Substitutions in an antibody Fv against a Ramlibacter STAS/SEC14 domain-containing protein

The target was a STAS/SEC14 domain-containing protein from Ramlibacter: MRDTPFSRMAMATNIKVIHPRDFLRARPDGQIDLESSKHMLSELAAASAELEQLHVLIDIRNVTGRLGADELHELASALPSFGETFLSRTAVLCPRDRFDNARFFSLLAASHGFRQLRAFLTYEDAMEWLESPLDT

The starting Fv, numbered sequentially along each chain, was: VH: QVQLVQSGAEVKKPGSSVKVSCKASGYTFTNYYISWVRQAPGQGLEWMGRIIPRVGSTNYAQKFQGRVTITADKSTSTAYMELSSLRSEDTAVYYCARDNKPGRRFFDGAYWGQGTTVTVSS VL: QSVLTQPPSASGTPGQRVTISCSGSSSNIGLFDVNWYQQLPGTAPKLLIYDNNKRPRGVPDRFSGSKSGTSASLAISGLQSEDEADYYCAAFDYRLLSDVFGGGIKLTVL

This is the structural model for those sequences.
């Protein structure tokens, strides 16, 4: 995606299926905005339908910029548009300077019924949660 | 056999609200989403919104945001669509349709209700 | 434009092959599967094709669907008088966060 001929670099999503746990990993890079975030969620949803994925990892550690509060609210309200894709465990792996932002998004998502979306600072903690055999 | 049976026709005045019911049978209600689609006289199909009955989450077309409310009662296997602040241009046939299974997220419309005519006139 | 575009009408004679088009964009057909619906006068729509090219049970194999880029097509071979109906394409659009229908095309069998 870094070779995209846009006048400004759009956020690339870099989605991959990770076996053997059958989860989706998105590793976007580039500058985040609301439109590219909706696009990434839609690509995750499309990939999930083909593979019936249960869990998602969104790794934003290489993303520049941040969404404002109004944009996070709009993005959280959009989660139902993707069916049950994000009702599965969804880990948001973020740098420290975006952790409060990601945690706020997780609280907004929960208010729309998406209670299995959580923010993490480390890959190890995210994967421990995603690979846990029990979720109550 | 899958059935979606809707409530009867309604005649409404401008400014009022209407609530249409859609009773599902012949399948596990919480395994599928429900969408609402309307069709004005002589016009095409217009998607209004959907509900995920298992959790109650909804998604509405922007045109209806703020006027439409879709709900589901799992104990009676019934979905509801309420449209408020009615105008003459809301005169249409309103359909419920069984949407995709959990794990799929997009409208497929395999089974439709019979339609409910809502007429808005003074 | 994120709205699916269909011509307003098409026609054919019995036995002919007719192709009905649907034009979208990268935010809908370009990323998501297309469904087709048949609506006979005075009835609810009926699912005719799902996931671009799949037929539900009971739909004759003379109905076929295809998708290329941001466009989709419904082909009807061996056209019959009972095929006279309105036909709608549909897909999800991620910019609108909505399912969208084409405007519908009236097929007349001459």
């Amino acid at each position: 995606m870094r070779d995209t001929p846009f006048s400004r670099m759009a956020m690339a999503t870099n989605i991959k299926v990770i076996h053997p746990r059958d989860f989706l990993r998105a590793r976007p890079d580039g500058q985040i905005d609301l439109e590219s975030s909706k696009h990434m969620l839609s690509e995750l949803a499309a990939a999930s339908a083909e593979l019936e994925q249960l869990h998602v990892l969104i790794d934003i550690r290489n993303v520049t910029g941040r969404l404002g509060a109004d944009e996070l609210h709009e993005l959280a309200s959009a989660l139902p548009s993707f069916g049950e894709t994000f009702l599965s465990r969804t880990a948001v792996l973020c740098p420290r300077d975006r952790f409060d932002n990601a945690r706020f998004f997780s609280l907004l998502a929960a208010s729309h019924g998406f209670r299995q979306l959580r923010a993490f600072l480390t890959y190890e903690d995210a994967m421990e949660w995603l690979e846990s055999p029990l979720d109550t | 056999q899958v059935q979606l049976v809707q409530s009867g026709a309604e005649v409404k005045k401008p400014g009022s609200s209407v609530k249409v019911s859609c009773k599902a049978s012949g399948y596990t209600f919480t395994n599928y989403y429900i969408s609402w689609v309307r069709q004005a006289p002589g016009q095409g199909l217009e998607w209004m919104g959907r509900i995920i009955p298992r959790v109650g989450s909804t998604n509405y077309a922007q045109k209806f945001q703020g006027r439409v409310t879709i709900t589901a009662d799992k104990s009676t296997s019934t979905a509801y669509m309420e449209l408020s602040s009615l105008r003459s241009e809301d005169t249409a046939v309103y359909y419920c349709a069984r949407d995709n299974k959990p794990g799929r997220r997009f409208f497929d419309g395999a089974y439709w209700g019979q339609g409910t005519t809502v007429t808005v006139s003074s | 434009q994120s709205v699916l575009t269909q011509p307003p009408s098409a026609s054919g004679t019995p036995g002919q092959r007719v192709t009905i088009s649907c034009s979208g964009s990268s935010s809908n057909i370009g990323l998501f599967d297309v469904n087709w619906y048949q609506q006979l006068p005075g009835t609810a729509p009926k699912l005719l094709i799902y996931d671009n090219n799949k037929r539900p049970r009971g739909v004759p194999d003379r109905f076929s669907g295809s998708k290329s880029g941001t466009s989709a097509s419904l082909a009807i071979s061996g056209l019959q008088s009972e095929d006279e109906a309105d036909y709608y394409c549909a897909a999800f659009d991620y910019r609108l966060l909505s399912d969208v229908f084409g405007g519908g095309i009236k097929l007349t069998v001459l």

All structures and outcomes here came from computational prediction, and none was measured in an assay.

The first mutant changed heavy Ile52 to Leu, Asn59 to Asp and Arg105 to Tyr, and the modelled interface deteriorated sharply. In the parent's CDR-H2, Ile52 had rested on target Gly83 and Glu84, while Asn59 lay against target Pro80 and hydrogen bonded to Ser81. Heavy Arg105 only grazed the target. The mutant had no reliable pose, so the cause was unclear, and the starting design remained the parent.

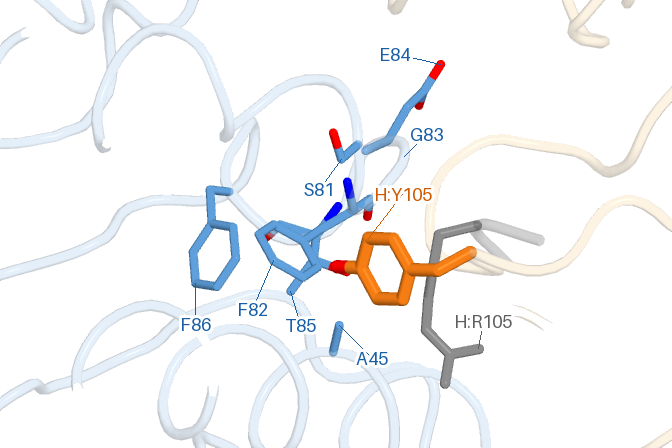
Heavy Arg105 to Tyr, overlaid on the parent's pose near target Phe82, Gly83 and Glu84, with the old side chain gray, the new one orange and target residues blue. Dashes in these pictures mark polar contacts in a single prediction; only those that persist from model to model count as bonds in the text.

Light Leu31 to Tyr, Phe32 to Leu and Tyr94 to Glu came next. The modelled interface deteriorated badly. All three original side chains had packed along the target helix bearing Lys38, His39, Ser42 and Glu43. Reshaping them together and adding a charge may have spoiled that fit, though no dependable pose was available to check.

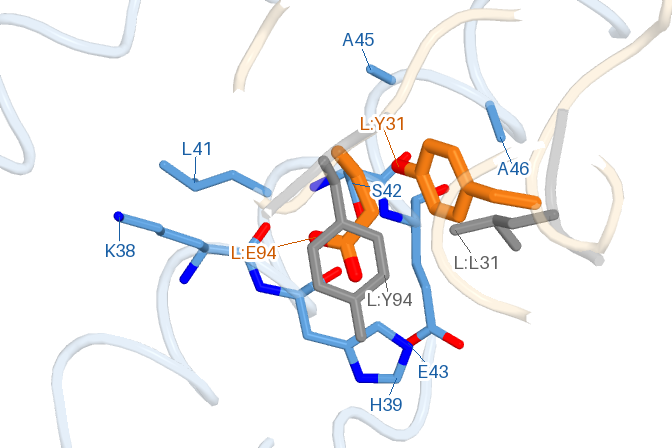
Light Leu31 to Tyr and Tyr94 to Glu, overlaid on the parent's pose beside target His39, Ser42 and Glu43.

With heavy Asn59 to Met and Gly103 to Asn, the modelled interface deteriorated greatly, and the Fv could not be placed with confidence. Methionine lacks the amide that had suited the hydrogen bond to target Ser81. Heavy Gly103 in CDR-H3 had skimmed target Ser48, Ala49 and Glu84, and replacing a glycine restricts the backbone. Either change could have been responsible.

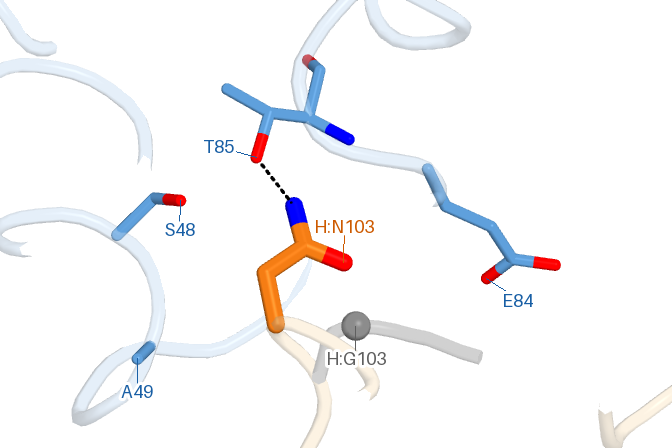
Heavy Gly103 to Asn near target Ser48, Ala49 and Glu84.

Combining heavy Phe106 to Pro with light Arg95 to Glu and Leu97 to Tyr made the modelled interface deteriorate severely. In CDR-L3, Arg95 had formed a salt bridge with target Glu35, and Leu97 had nestled among target Lys38, Ala78, Ser81 and Phe82. Charge repulsion, crowding and a proline constraint on CDR-H3 were all plausible causes, but no trustworthy pose emerged.

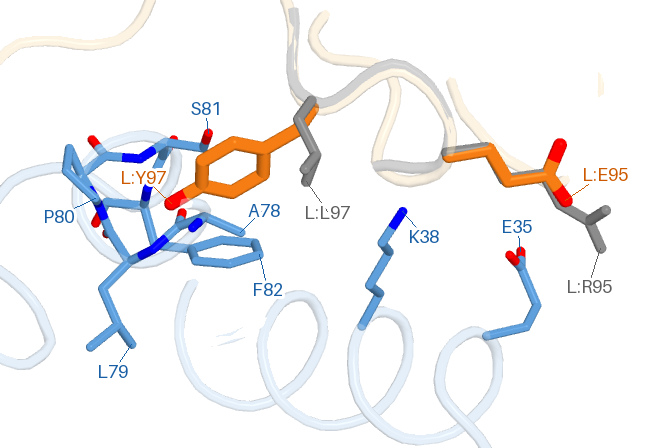
Light Leu97 to Tyr and Arg95 to Glu, overlaid on the parent's pose near target Glu35, Lys38 and Phe82.

The next mutant paired heavy Val55 to Phe with heavy Pro102 to Glu. Its modelled interface deteriorated markedly, leaving the pose uncertain. The valine had touched target Leu87, and the proline target Glu84. A phenyl ring may have been too bulky for the first site, and a glutamate may have been repelled at the second.

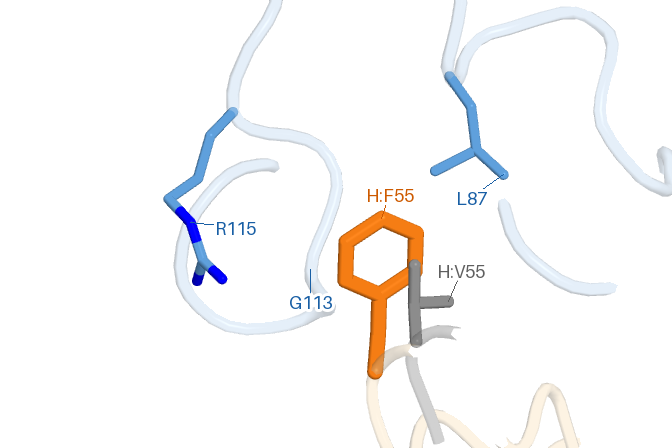
Heavy Val55 to Phe beside target Leu87, Gly113 and Arg115.

Heavy Ser57 to Ala, light Asp33 to Lys and light Tyr94 to Phe improved the modelled interface, and this mutant became the parent. Heavy Ala57 stayed on target Pro80 but gave up serine's hydrogen bond to the target His112 backbone. Light Lys33 formed a salt bridge with target Glu50, where the aspartate had made no stable contact. Light Phe94 kept target His39 and Ser42 and exchanged Lys38 for Phe6, a natural partner for a nonpolar ring. The pose also shifted, bringing light Ser25 and Ser26 onto the target's N-terminal segment, so no one substitution could be credited.

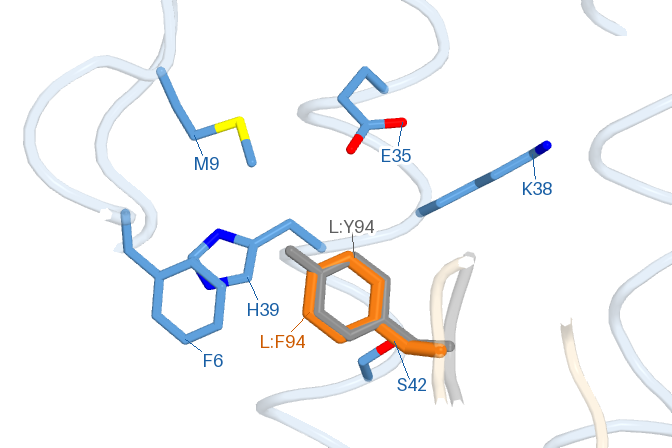
Light Tyr94 to Phe among target Phe6, Lys38, His39 and Ser42.

After heavy Tyr33 to Thr, heavy Arg105 to Leu and light Arg95 to His, the modelled interface deteriorated. Heavy Thr33 in CDR-H1 lost tyrosine's packing on target Gly83 and Glu84 and its hydrogen bond to the Glu84 backbone. Heavy position 105 moved from target Phe82 to Ala49, and light His95 made a hydrogen bond to target Glu35 in place of the salt bridge. Light Ser25 and Ser26 also lost their new contacts, so the cost may have been shared.

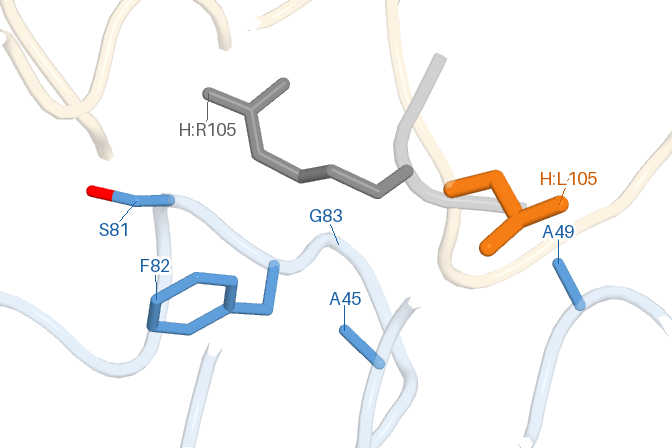
Heavy Arg105 to Leu near target Ala49 and Phe82.

Light Lys33 to Phe with light Pro56 to His left the modelled interface essentially unchanged, and the parent was kept. The salt bridge to target Glu50 disappeared, and neither new side chain made steady contact. That bridge was apparently dispensable, although regained packing of heavy Val55 on target Leu87 may have compensated.

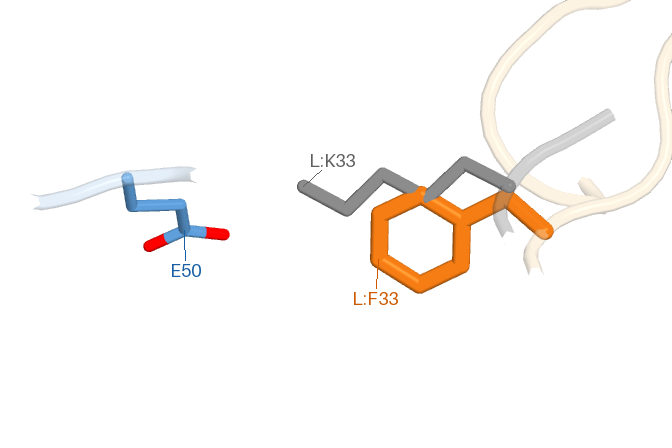
Light Lys33 to Phe with target Glu50.

Heavy Tyr33 to Asn was then combined with heavy Pro102 to Ala. The modelled interface improved, and both were carried forward. The smaller residues only brushed target Glu84, where their predecessors had packed, while heavy Val55 settled on target Leu87. Less bulk may have let this target loop sit better. However, Thr at heavy 33 had been in a losing mutant, so size alone did not explain the result.

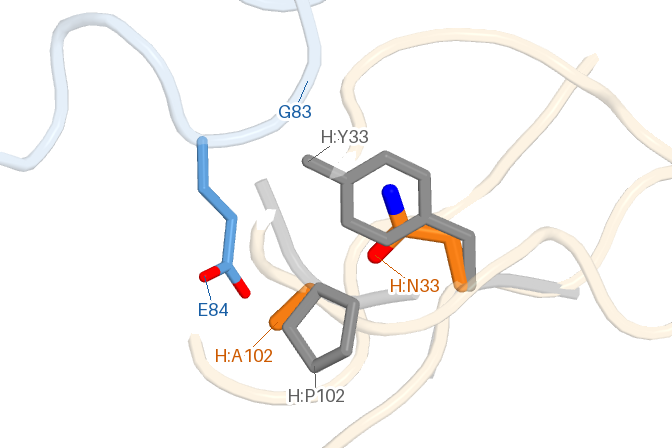
Heavy Tyr33 to Asn and Pro102 to Ala beside target Gly83 and Glu84.

In the mutant with heavy Thr30 to Arg, heavy Val55 to Trp and light Ser26 to Tyr, the modelled interface deteriorated steeply. Heavy Arg30 found no partner. Heavy Trp55 reached both target Glu84 and Leu87, but nearby heavy Ala57 came off target Pro80. Light Tyr26 kept target Phe6 while losing serine's hydrogen bonds to Asp3. The large rings seemed to disturb more than they added.

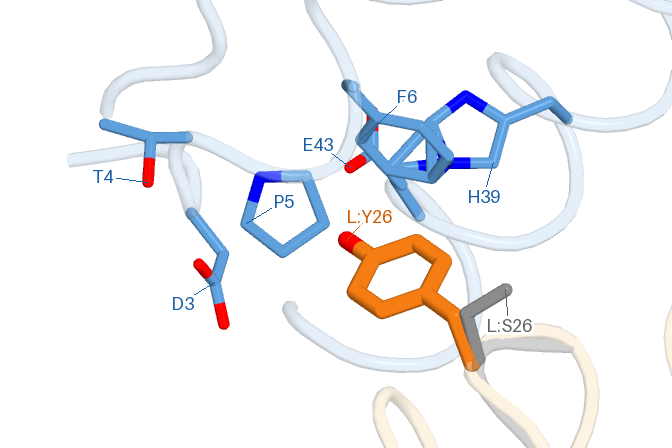
Light Ser26 to Tyr near target Asp3 and Phe6.

Heavy Gly109 to Ala together with light Lys33 to Phe improved the modelled interface and gave a new parent. The contacts did not explain why: neither new residue touched the target consistently, and the bridge to target Glu50 was lost. Because light Phe33 had earlier been in a neutral mutant, alanine steadying CDR-H3 was a reasonable guess, but it was never tested alone.

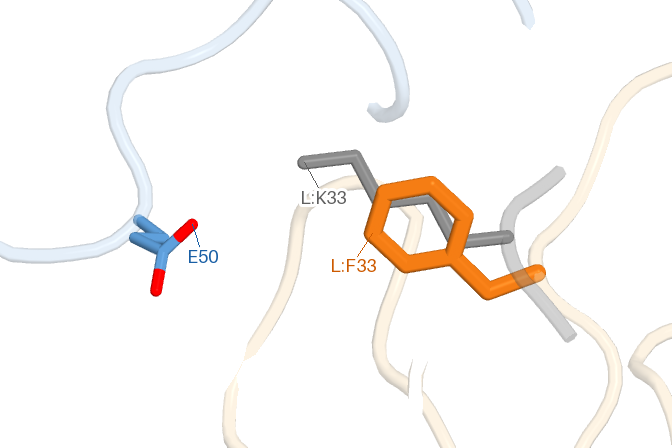
Light Lys33 to Phe shown with target Glu50.

Heavy Arg54 to Asp, heavy Phe106 to Glu and light Phe94 to Ile followed, and the modelled interface deteriorated drastically, with no credible pose. Heavy Arg54 had paired with target Glu84, heavy Phe106 had packed against target Phe82, and light Phe94 had covered target Phe6, His39 and Ser42. One carboxylate facing an acid and another facing an aromatic ring were likely liabilities.

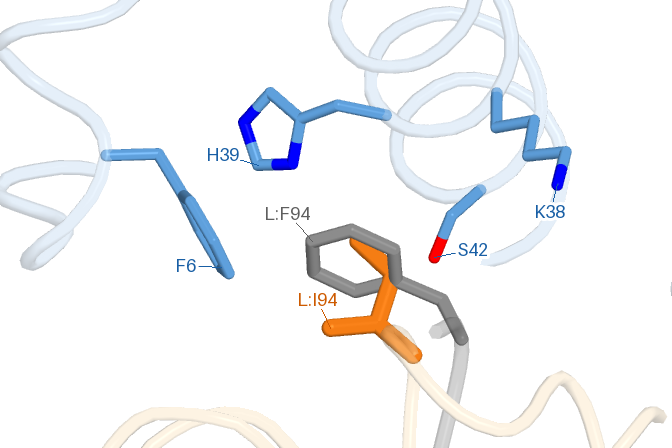
Light Phe94 to Ile among target Phe6, His39 and Ser42.

With heavy Arg54 to Leu, heavy Gly103 to Arg and light Phe94 to Thr, the modelled interface improved, and this mutant took over as parent. Heavy Leu54 merely grazed target Leu87, while heavy Arg103 now supplied the salt bridge to target Glu84. Its neighbours Arg104 and Arg105 gained hydrogen bonds to the backbones of target Glu84 and Ser48, respectively. Light Thr94 stayed against target Phe6 and hydrogen bonded to Ser42, as suits a small hydroxyl side chain. Together these gains apparently outweighed the lost bridge between light Arg95 and target Glu35.

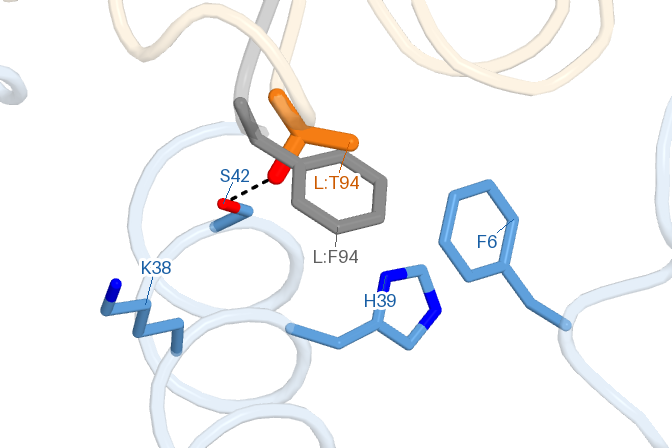
Light Phe94 to Thr near target Phe6 and Ser42.

Another mutant reverted heavy Asn33 to Tyr and changed light Leu31 to Ile and Arg95 to Ser. The modelled interface deteriorated substantially. Heavy Tyr33 recovered its old contacts, but heavy Ile52 lost target Glu84 and heavy Val55 lost target Leu87 and Gly113, suggesting that the ring displaced CDR-H2. Light Ile31, branched nearer the backbone, lost leucine's packing on target Glu43 and Ala46, and light Ser95 no longer reached target Phe6.

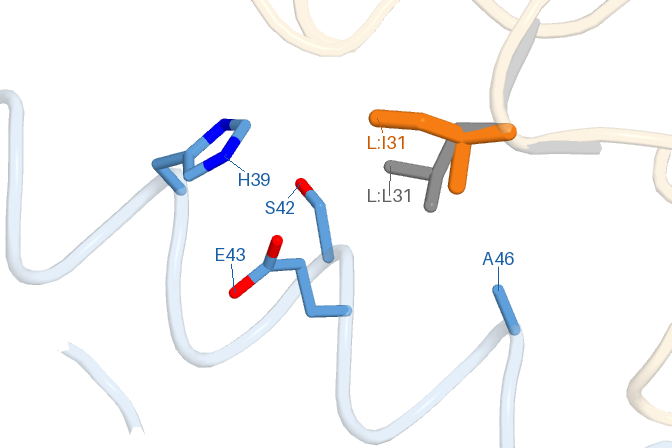
Light Leu31 to Ile beside target His39, Glu43 and Ala46.

Under heavy Arg103 to His and light Ser26 to Thr, the modelled interface held about level, so the parent stayed. Histidine replaced the salt bridge to target Glu84 with a hydrogen bond and packing, which suggested that a full positive charge was not essential there. Light position 26 went from marginal contact to no steady contact.

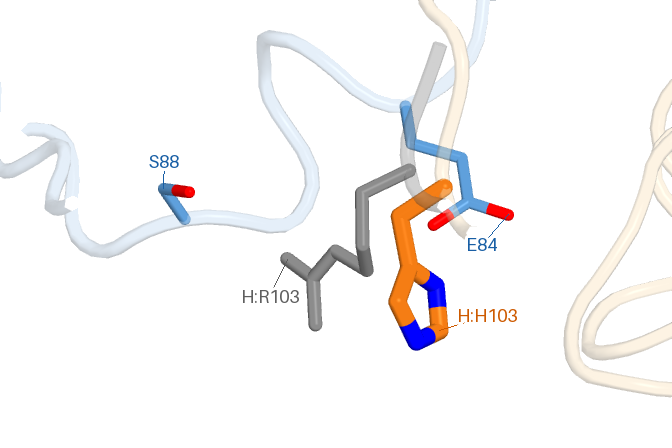
Heavy Arg103 to His near target Glu84 and Ser88.

Heavy Val55 to Tyr plus light Ser26 to His caused the modelled interface to deteriorate sharply, and no pose could be trusted. The valine had fitted against target Leu87 and Gly113, whereas the serine hardly touched the target. Like Phe and Trp, Tyr was probably too large at heavy 55, although each had come with other substitutions.

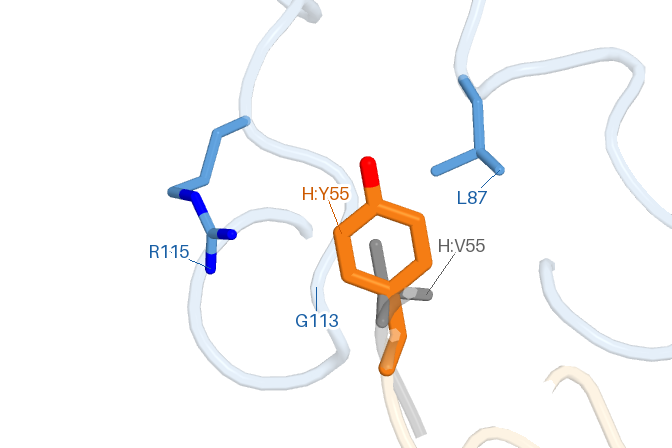
Heavy Val55 to Tyr beside target Leu87, Gly113 and Arg115.

Heavy Arg50 to His and Arg104 to Gln were made together, and the modelled interface deteriorated greatly. The shorter His50 hydrogen bonded to the backbone of target Pro80 instead of Ser81. Heavy Gln104 lost the main-chain hydrogen bond with target Glu84, and heavy Arg105 lost contacts with target Ser48. Since glutamine offers the same backbone groups as arginine, CDR-H3 had probably shifted.

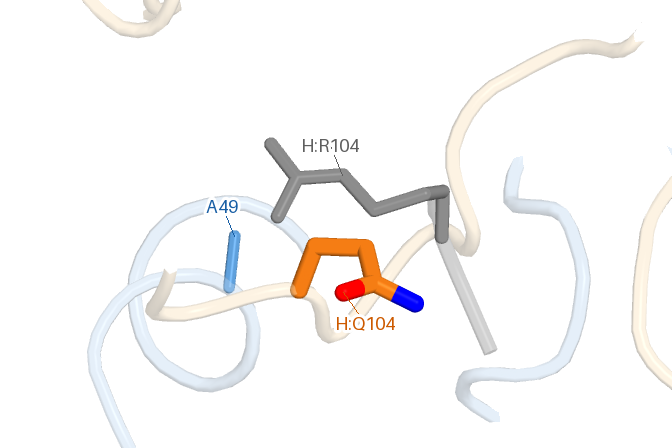
Heavy Arg104 to Gln near target Ala49, with the parent overlaid on the mutant's pose.

The best design overall was the parent established by heavy Arg54 to Leu, heavy Gly103 to Arg and light Phe94 to Thr. It also carried heavy Asn33, Ala57, Ala102 and Ala109 and light Phe33. Its modelled interface was confidently predicted and had improved greatly over the start.

Its sequence was: VH: QVQLVQSGAEVKKPGSSVKVSCKASGYTFTNYNISWVRQAPGQGLEWMGRIIPLVGATNYAQKFQGRVTITADKSTSTAYMELSSLRSEDTAVYYCARDNKARRRFFDAAYWGQGTTVTVSS VL: QSVLTQPPSASGTPGQRVTISCSGSSSNIGLFFVNWYQQLPGTAPKLLIYDNNKRPRGVPDRFSGSKSGTSASLAISGLQSEDEADYYCAAFDTRLLSDVFGGGIKLTVL

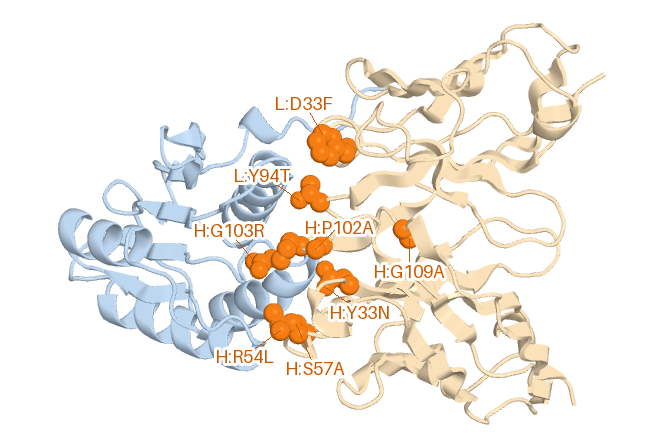
The whole final complex, with the target pale blue, the Fv pale orange and side chains that differ from the start as orange spheres.

The predictions favored a binder centred on target Pro80 to Leu87. Heavy Arg50 and Asn59 supplied hydrogen bonds to target Ser81, while hydrophobic heavy Phe106, light Phe92 and light Leu97 covered target Phe82. Target Glu84 suited a cation or hydrogen bond donor, Arg or His, at heavy 103, with heavy Arg104 and Arg105 bonding to the target backbone. Aliphatic side chains at heavy 52, 55 and 57 completed the packing.

Along target Ser42 to Glu50, the favored design had nonpolar light Leu31, Phe32 and Phe33, the last now resting on target Ala49 and Glu50, and a salt bridge from light Lys54 to that glutamate. Light Thr94 linked target Ser42 and Phe6. Because every mutant combined substitutions, the warnings were inferences: the predictions disfavored aromatics at heavy 55, new acids facing target Glu84 or Phe82, and replacement of heavy Asn59, light Leu31 or light Arg95.